Scientist: An arginine on a loop stands out at this site on the target, a TIGR01244 family sulfur transferase from Sphingomonadaceae. The binder is a 63-residue miniprotein.

Target: MHRQLDEKTLVNGQISPGDVPALKQLGVTLIVNNRPDGEDVGQPCGDEIEAAAKAAGIEYRHVPIARGMGPSDVEAMREAIHSTGDGKLFAFCRSGNRSALAWAVAKSEDGMSRDELNRLAGEAGFDLGPVAHLLRD

Starting binder: SFEDYGVSYFLIYQDSNGDYWVILFDKDGNVLFVVEIDYPDDMTDEEAAEEALAEYAEALARQ

In silico complex, binder last:
């Protein structure tokens, strides 16, 4: 289960450790966890997902974005995107929304246009309005 | 206070899912922080901005 932002980037809401082998089959080489631990009762601990990623041979990064996002969050996401290599990045938070917003601002800083970002995010079902002032033309 | 964190003004945005966001700006128009808020009918814009400021302050303390 995933929503595709571009050919190398997938996002979704919260996953479980048991979902990780399927991500390997999709070509994912990096999992980015954008969700702080302990947001909801019953939320899987990030360490459990990290253990599953390592068992499947997938790189793992915890880049938590709480209710708010600032420049340091964007830079951490941008570094994760750049470190993906030849495979795909899979990012998640509670609903996927924070992951998509962070991705969009990071890609904008790398030179992707506002129109292309809105098109890609919109096709995946995400509204980039909250970060519109951060997107470059 | 807003001044203590360099916040000059804010915007409230309702996204396509109906969720509310506060965007905090400095005096030059740079975005300092983007935060999702719960915005019940009885909350004022100023109260929403204060909630966003508290989130921004907490985020800075974690750096």
């Amino acid at each position: 289960m995933h929503r595709q932002l571009d050919e190398k980037t997938l996002v979704n809401g919260q996953i479980s450790p048991g979902d990780v082998p399927a991500l390997k089959q999709l070509g994912v080489t990096l999992i980015v966890n954008n969700r702080p631990d302990g947001e909801d009762v019953g939320q899987p601990c990030g360490d459990e997902i990290e253990a599953a990623a390592k068992a499947a041979g997938i790189e793992y990064r915890h880049v938590p974005i709480a209710r708010g996002m600032g420049p340091s969050d964007v830079e951490a996401m941008r570094e994760a995107i750049h470190s993906t290599g030849d495979g795909k990045l899979f990012a998640f938070c509670r609903s996927g929304n924070r992951s998509a917003l962070a991705w969009a601002v990071a890609k904008s800083e790398d030179g992707m246009s506002r129109d292309e970002l809105n098109r890609l995010a919109g096709e995946a079902g995400f509204d980039l309005g909250p970060v519109a002032h951060l997107l470059r033309d | 206070s807003f001044e203590d964190y360099g916040v000059s003004y804010f915007l409230i945005y309702q996204d396509s899912n109906g969720d509310y966001w506060v965007i905090l700006f400095d005096k030059d128009g740079n975005v300092l922080f983007v935060v999702e808020i719960d915005y019940p009918d009885d909350m004022t814009d100023e109260e929403a901005a204060e909630e966003a400021l508290a989130e921004y302050a907490e985020a800075l303390a974690r750096q």

How do they meet?

Colleague: The structures, like every gain, loss or unchanged result, are computational estimates rather than measurements. The binder's third strand pairs with the backbone of target Arg67 and Met69, while binder Glu51 and Glu55 form salt bridges with that arginine. Other binder residues meet target Leu101 and the stretch from Asp127 to Leu134. Each mutant is made from, and compared with, the best binder so far, the working design.

Scientist: Is binding impaired by Trp21 to Arg, Leu32 to Gly and Phe33 to Trp?

Colleague: Yes, severely, in the prediction, and no reliable complex emerges. Trp21, on the second strand, lies against target Leu101 and Pro130, a nonpolar patch that probably suits arginine poorly. Glycine may also loosen the third strand, where Phe33 covers target Gly68 to Gly70, but the effects cannot be separated.

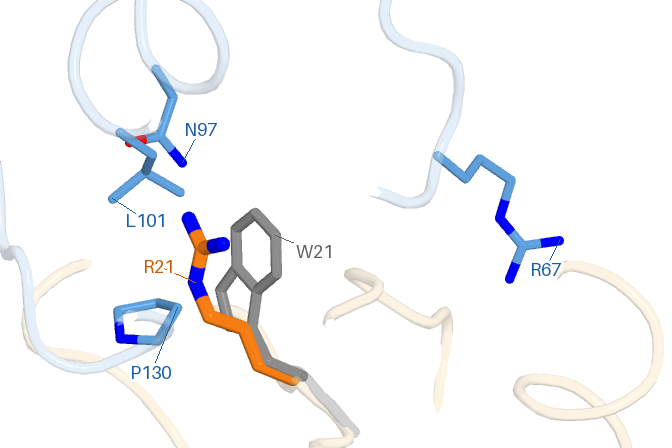
Trp21 to Arg, overlaid on the earlier pose, with the old side chain gray, the new one orange, and target Arg67, Asn97, Leu101 and Pro130 blue. Throughout, dashed lines are the polar contacts of just the one model drawn; the text goes by what most predictions agree on, which may be fewer bonds.

Scientist: What happens to affinity with Phe25 to Tyr and Glu55 to Tyr?

Colleague: Predicted affinity falls sharply, and the binder's placement becomes uncertain. Phe25, on the second strand, rests against target His133, where an added hydroxyl may fit badly. On the helix, tyrosine cannot reproduce Glu55's salt bridge to target Arg67. Either could contribute.

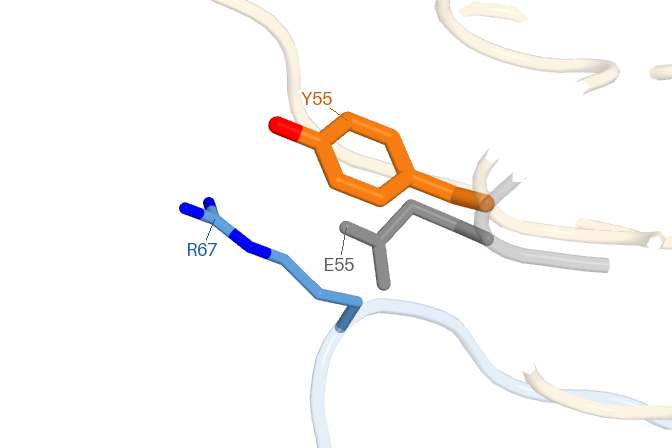
Glu55 to Tyr, beside target Arg67.

Scientist: Would a mutant with Ser16 to His and Leu32 to Ile bind more weakly or more strongly?

Colleague: More weakly, the prediction says. Loop residue 16 keeps its backbone hydrogen bond with target Asp127, and residue 32 still only grazes target Gly70 and Pro71, so the contacts do not explain the decline.

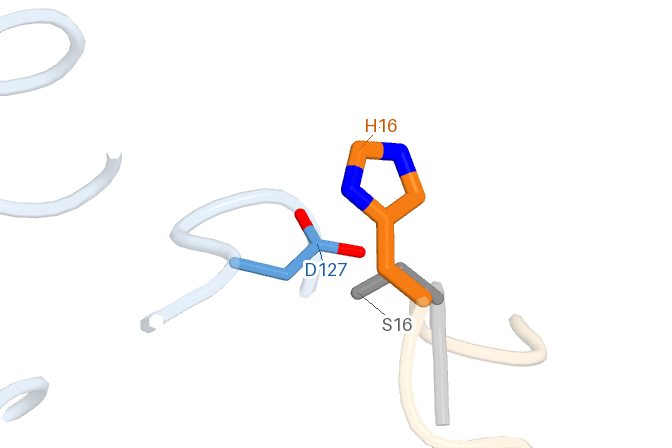
Ser16 to His, beside target Asp127.

Scientist: Do Tyr13 to Asn and Val34 to Met impair binding?

Colleague: Yes, predicted binding suffers greatly, with no dependable pose. Tyr13, on the first strand, hydrogen-bonds to target Asp127 and lies over Gly129 and Pro130; asparagine is probably too short to do both. Val34 pairs with the backbone of target Met69 and nestles against Pro130 and Val131, where the longer methionine may be crowded.

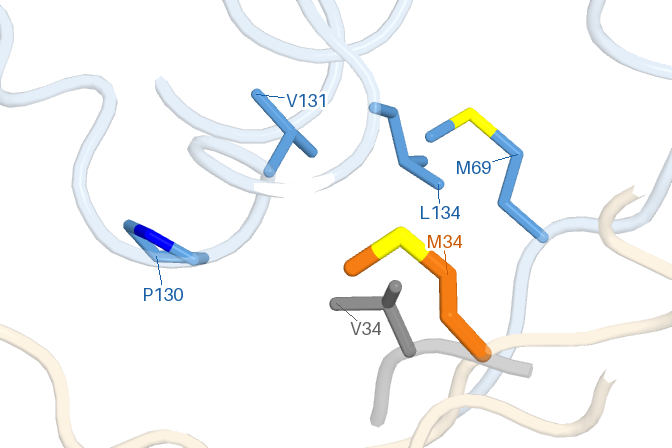
Val34 to Met, among target Met69, Pro130, Val131 and Leu134.

Scientist: How does affinity respond to Gln14 to Arg, Val31 to Ala and Glu55 to Arg?

Colleague: It drops steeply in the model, leaving no clear docking arrangement. Gln14 has no consistent target contact. Alanine may fall short of target Leu134, which Val31 reaches from a loop, and Arg55 puts a positive charge where glutamate attracted target Arg67.

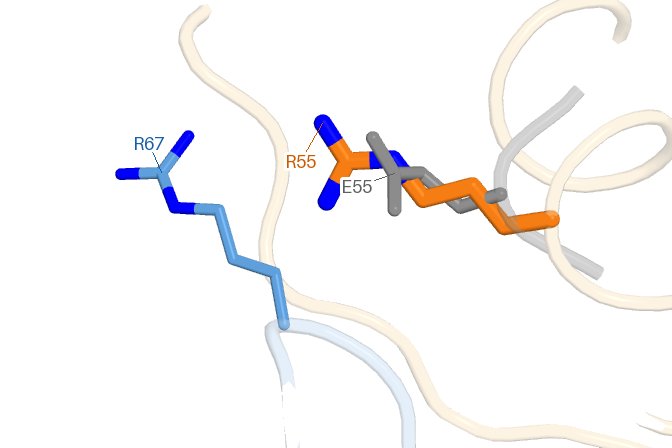
Glu55 to Arg, beside target Arg67.

Scientist: Would Asp15 to Glu with Ile37 to Val make binding weaker or stronger?

Colleague: Weaker, as computed. The longer Glu15 trades contact with target Asp127 for contact with Pro130 and a hydrogen bond to Asn97, and binder Ser16 also stops packing against Asp127. Loop residue 37 brushes target Arg67 either way. The new contacts may not repay those lost, and the starting binder remains the working design.

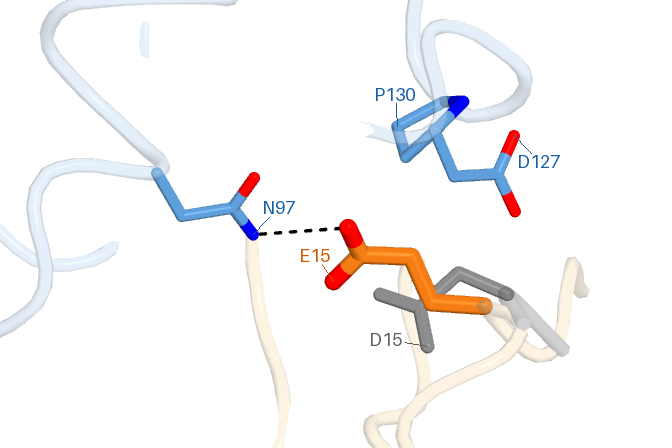
Asp15 to Glu, near target Asn97, Asp127 and Pro130.

Scientist: Is binding impaired by Phe33 to Trp, Glu36 to Gln and Glu55 to Ser?

Colleague: Not at all; predicted binding is enhanced, and all three enter the working design. Trp33 covers target Gly68, Met69 and Gly70 as phenylalanine did. Glycines leave the backbone exposed, which may suit a broader ring. Gln36 and Ser55 only skim target Arg67 in this model, giving up hydrogen bonding and a salt bridge, respectively. No single substitution can take the credit.

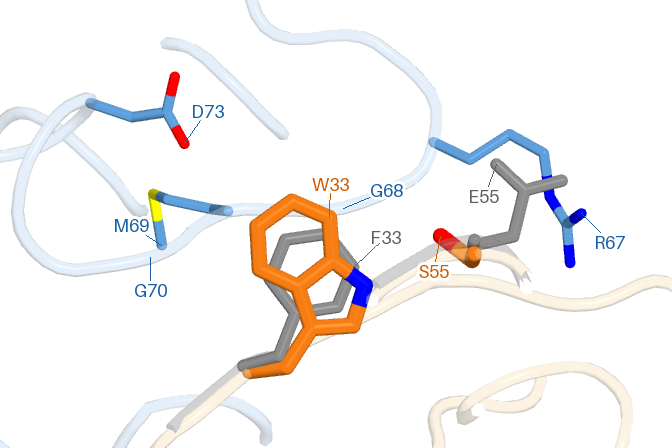
Phe33 to Trp and Glu55 to Ser, with target Arg67, Gly68, Met69, Gly70 and Asp73.

Scientist: What happens to affinity when Val35 to Tyr is introduced?

Colleague: Computed affinity rises, and Tyr35 is kept. On the third strand, valine touched target Arg67 and Gly68, whereas tyrosine lies against Arg67 alone. The arginine's salt bridge also moves from binder Glu51 to binder Asp38. Aromatic rings pair well with arginine's flat, charged end, so the gain may come from the ring, the new bridge or both.

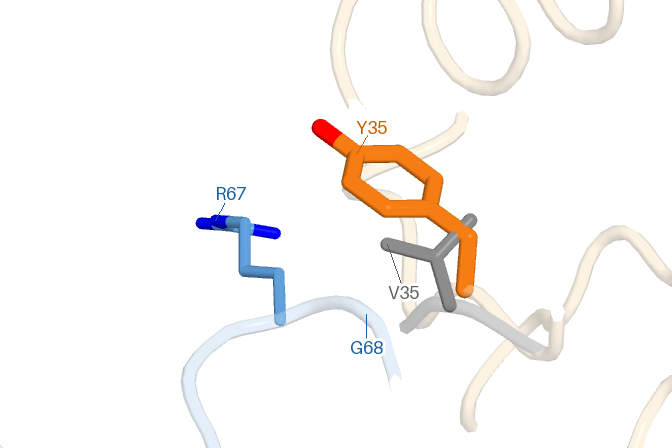
Val35 to Tyr, beside target Arg67 and Gly68.

Scientist: Would Asp15 to His with Ile37 to Trp weaken or strengthen binding?

Colleague: It is expected to weaken it greatly, and the binder finds no convincing position. Asp15 sits against target Asp127, and Ile37 scarcely reaches target Arg67. Bulky rings may fit poorly at either place.

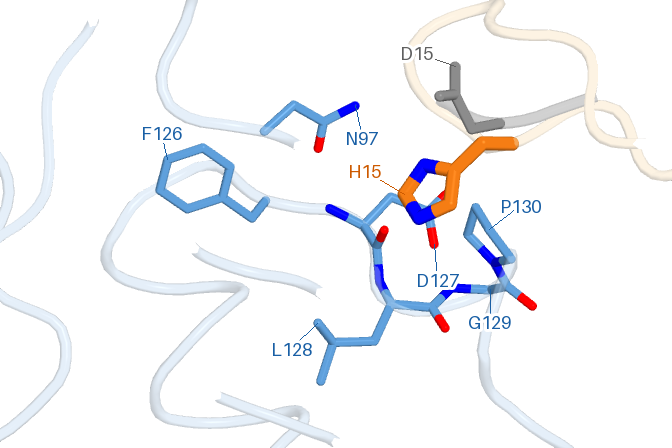
Asp15 to His, overlaid on the earlier pose, with target Asn97 and Phe126 through Pro130.

Scientist: Is binding harmed by Phe25 to Gln and Gln36 to Tyr?

Colleague: Yes, the predicted loss is large. Gln25 hardly reaches target His133. In the working design's current model, Gln36 pairs with the backbone of target Arg67; Tyr36 retains that pairing but exchanges other hydrogen bonding for packing. Although binder Tyr35 gains contact with target Gly68, losing the ring against His133 plausibly matters more.

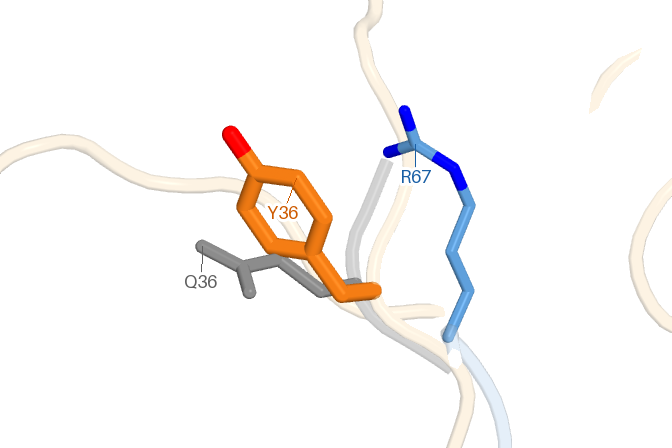
Gln36 to Tyr, beside target Arg67.

Scientist: What does Phe25 to Asn alone do to affinity?

Colleague: Modelled affinity plunges, with no trustworthy pose. This isolates position 25: a small polar amide apparently cannot replace the phenyl ring against target His133, and may also support the binder's sheet less well.

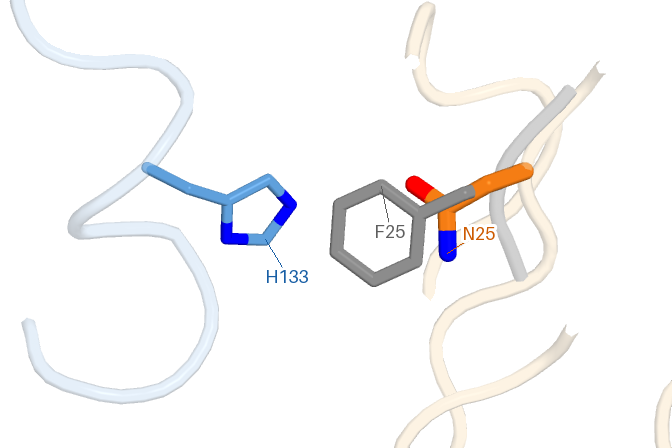
Phe25 to Asn, beside target His133.

Scientist: Would a mutant with Ser16 to Thr and Trp21 to Phe be a weaker binder or a stronger one?

Colleague: Stronger, by the prediction, so both join the working design. Thr16 keeps the backbone hydrogen bond and packing with target Asp127, and Phe21 still meets target Leu101 and Pro130. The smaller ring may fit better, or threonine may steady the loop, but the unchanged contacts leave the cause open.

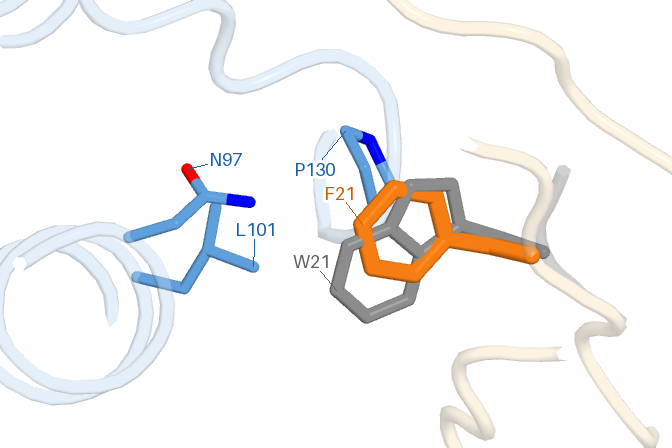
Trp21 to Phe, near target Asn97, Leu101 and Pro130.

Scientist: Do Phe21 to Tyr, Trp33 to Tyr and Gln36 to Glu impair binding?

Colleague: Yes, heavily, as modelled. Tyr33 retains target Gly68 and Met69 but loses Gly70. Tyr21 keeps the same partners, though its hydroxyl may be costly against a nonpolar patch, and Glu36 preserves the backbone pairing with target Arg67. The ring substitutions seem the likelier causes.

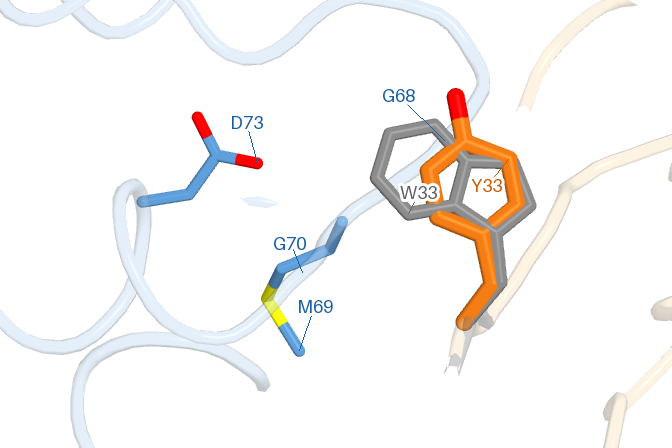
Trp33 to Tyr, with target Gly68, Met69, Gly70 and Asp73.

Scientist: Where does affinity go with Phe2 to Met, Tyr35 to Val and Ser55 to Gln?

Colleague: Far down, in the prediction, and the complex is poorly defined. The ring against target Arg67 is gone, yet earlier designs dock with Val35, so that is probably only part of it. Phe2 has no lasting target contact but may support the fold, and Ser55 merely brushes target Gly68.

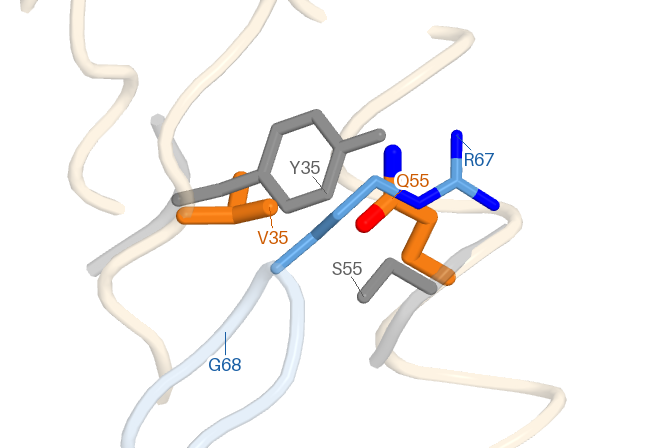
Tyr35 to Val and Ser55 to Gln, near target Arg67 and Gly68.

Scientist: Would Val31 to Leu with Gln36 to Asp give weaker or stronger binding?

Colleague: Much weaker, as computed. Leu31 still meets target Leu134, and Asp36 even adds a salt bridge to target Arg67. However, binder Phe21 loses target Leu101, and binder Val34 loses target Pro130 and Val131. The binder may shift, sacrificing nonpolar packing worth more than the new charge pair.

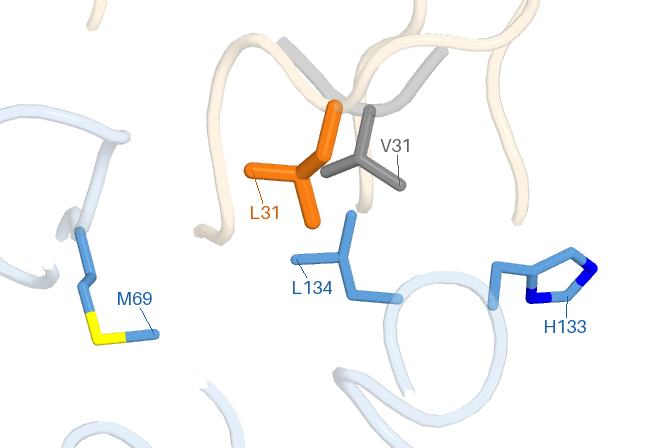
Val31 to Leu, near target Met69, His133 and Leu134.

Scientist: Is binding impaired by Phe21 to Gln?

Colleague: Yes, predicted binding is far poorer, with no settled pose. A flexible polar amide presumably cannot cover target Leu101 and Pro130 as the ring does, which fits the poor showing of the Arg21 mutant.

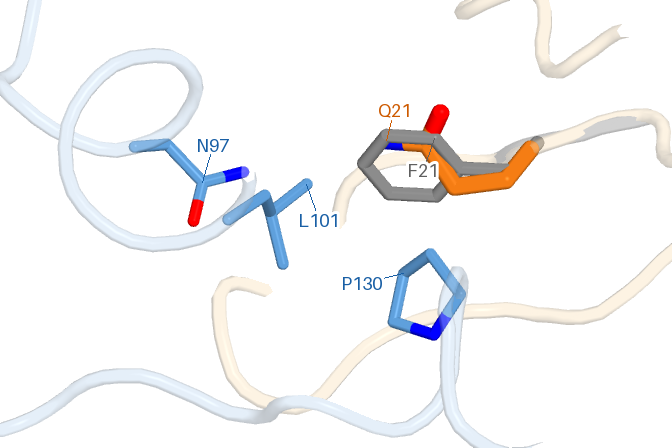
Phe21 to Gln, overlaid on the earlier pose, with target Asn97, Leu101 and Pro130.

Scientist: Which design comes out best overall?

Colleague: The one carrying Ser16 to Thr, Trp21 to Phe, Phe33 to Trp, Val35 to Tyr, Glu36 to Gln and Glu55 to Ser. It is predicted to bind far better than the start, with a confidently modelled interface.

Final binder: SFEDYGVSYFLIYQDTNGDYFVILFDKDGNVLWVYQIDYPDDMTDEEAAEEALASYAEALARQ

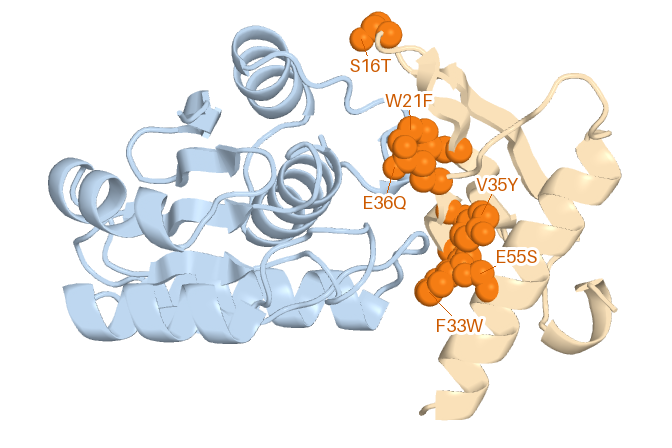
The final complex, with the target pale blue, the binder pale orange and side chains that differ from the start as orange spheres.

Scientist: So what does this target want from a binder?

Colleague: The predictions favor a strand that pairs, through binder Val34 and Gln36, with the backbone of target Met69 and Arg67. It carries a broad ring at 33 over the target's glycine-rich loop and tyrosine at 35 against Arg67, with binder Asp38 supplying the opposite charge. They also favor phenylalanine at 21 against target Leu101 and Pro130, phenylalanine at 25 against target His133, and compact valines at 31 and 34. Binder Tyr13, Asp15 and Thr16 gather around target Asp127.

The clearest things to avoid are polar amides at binder positions 21 and 25. Less certainly, since those substitutions come in combinations, the predictions disfavor larger side chains at 15, 31, 34 and 55, and extra salt bridges gained at the expense of nonpolar packing.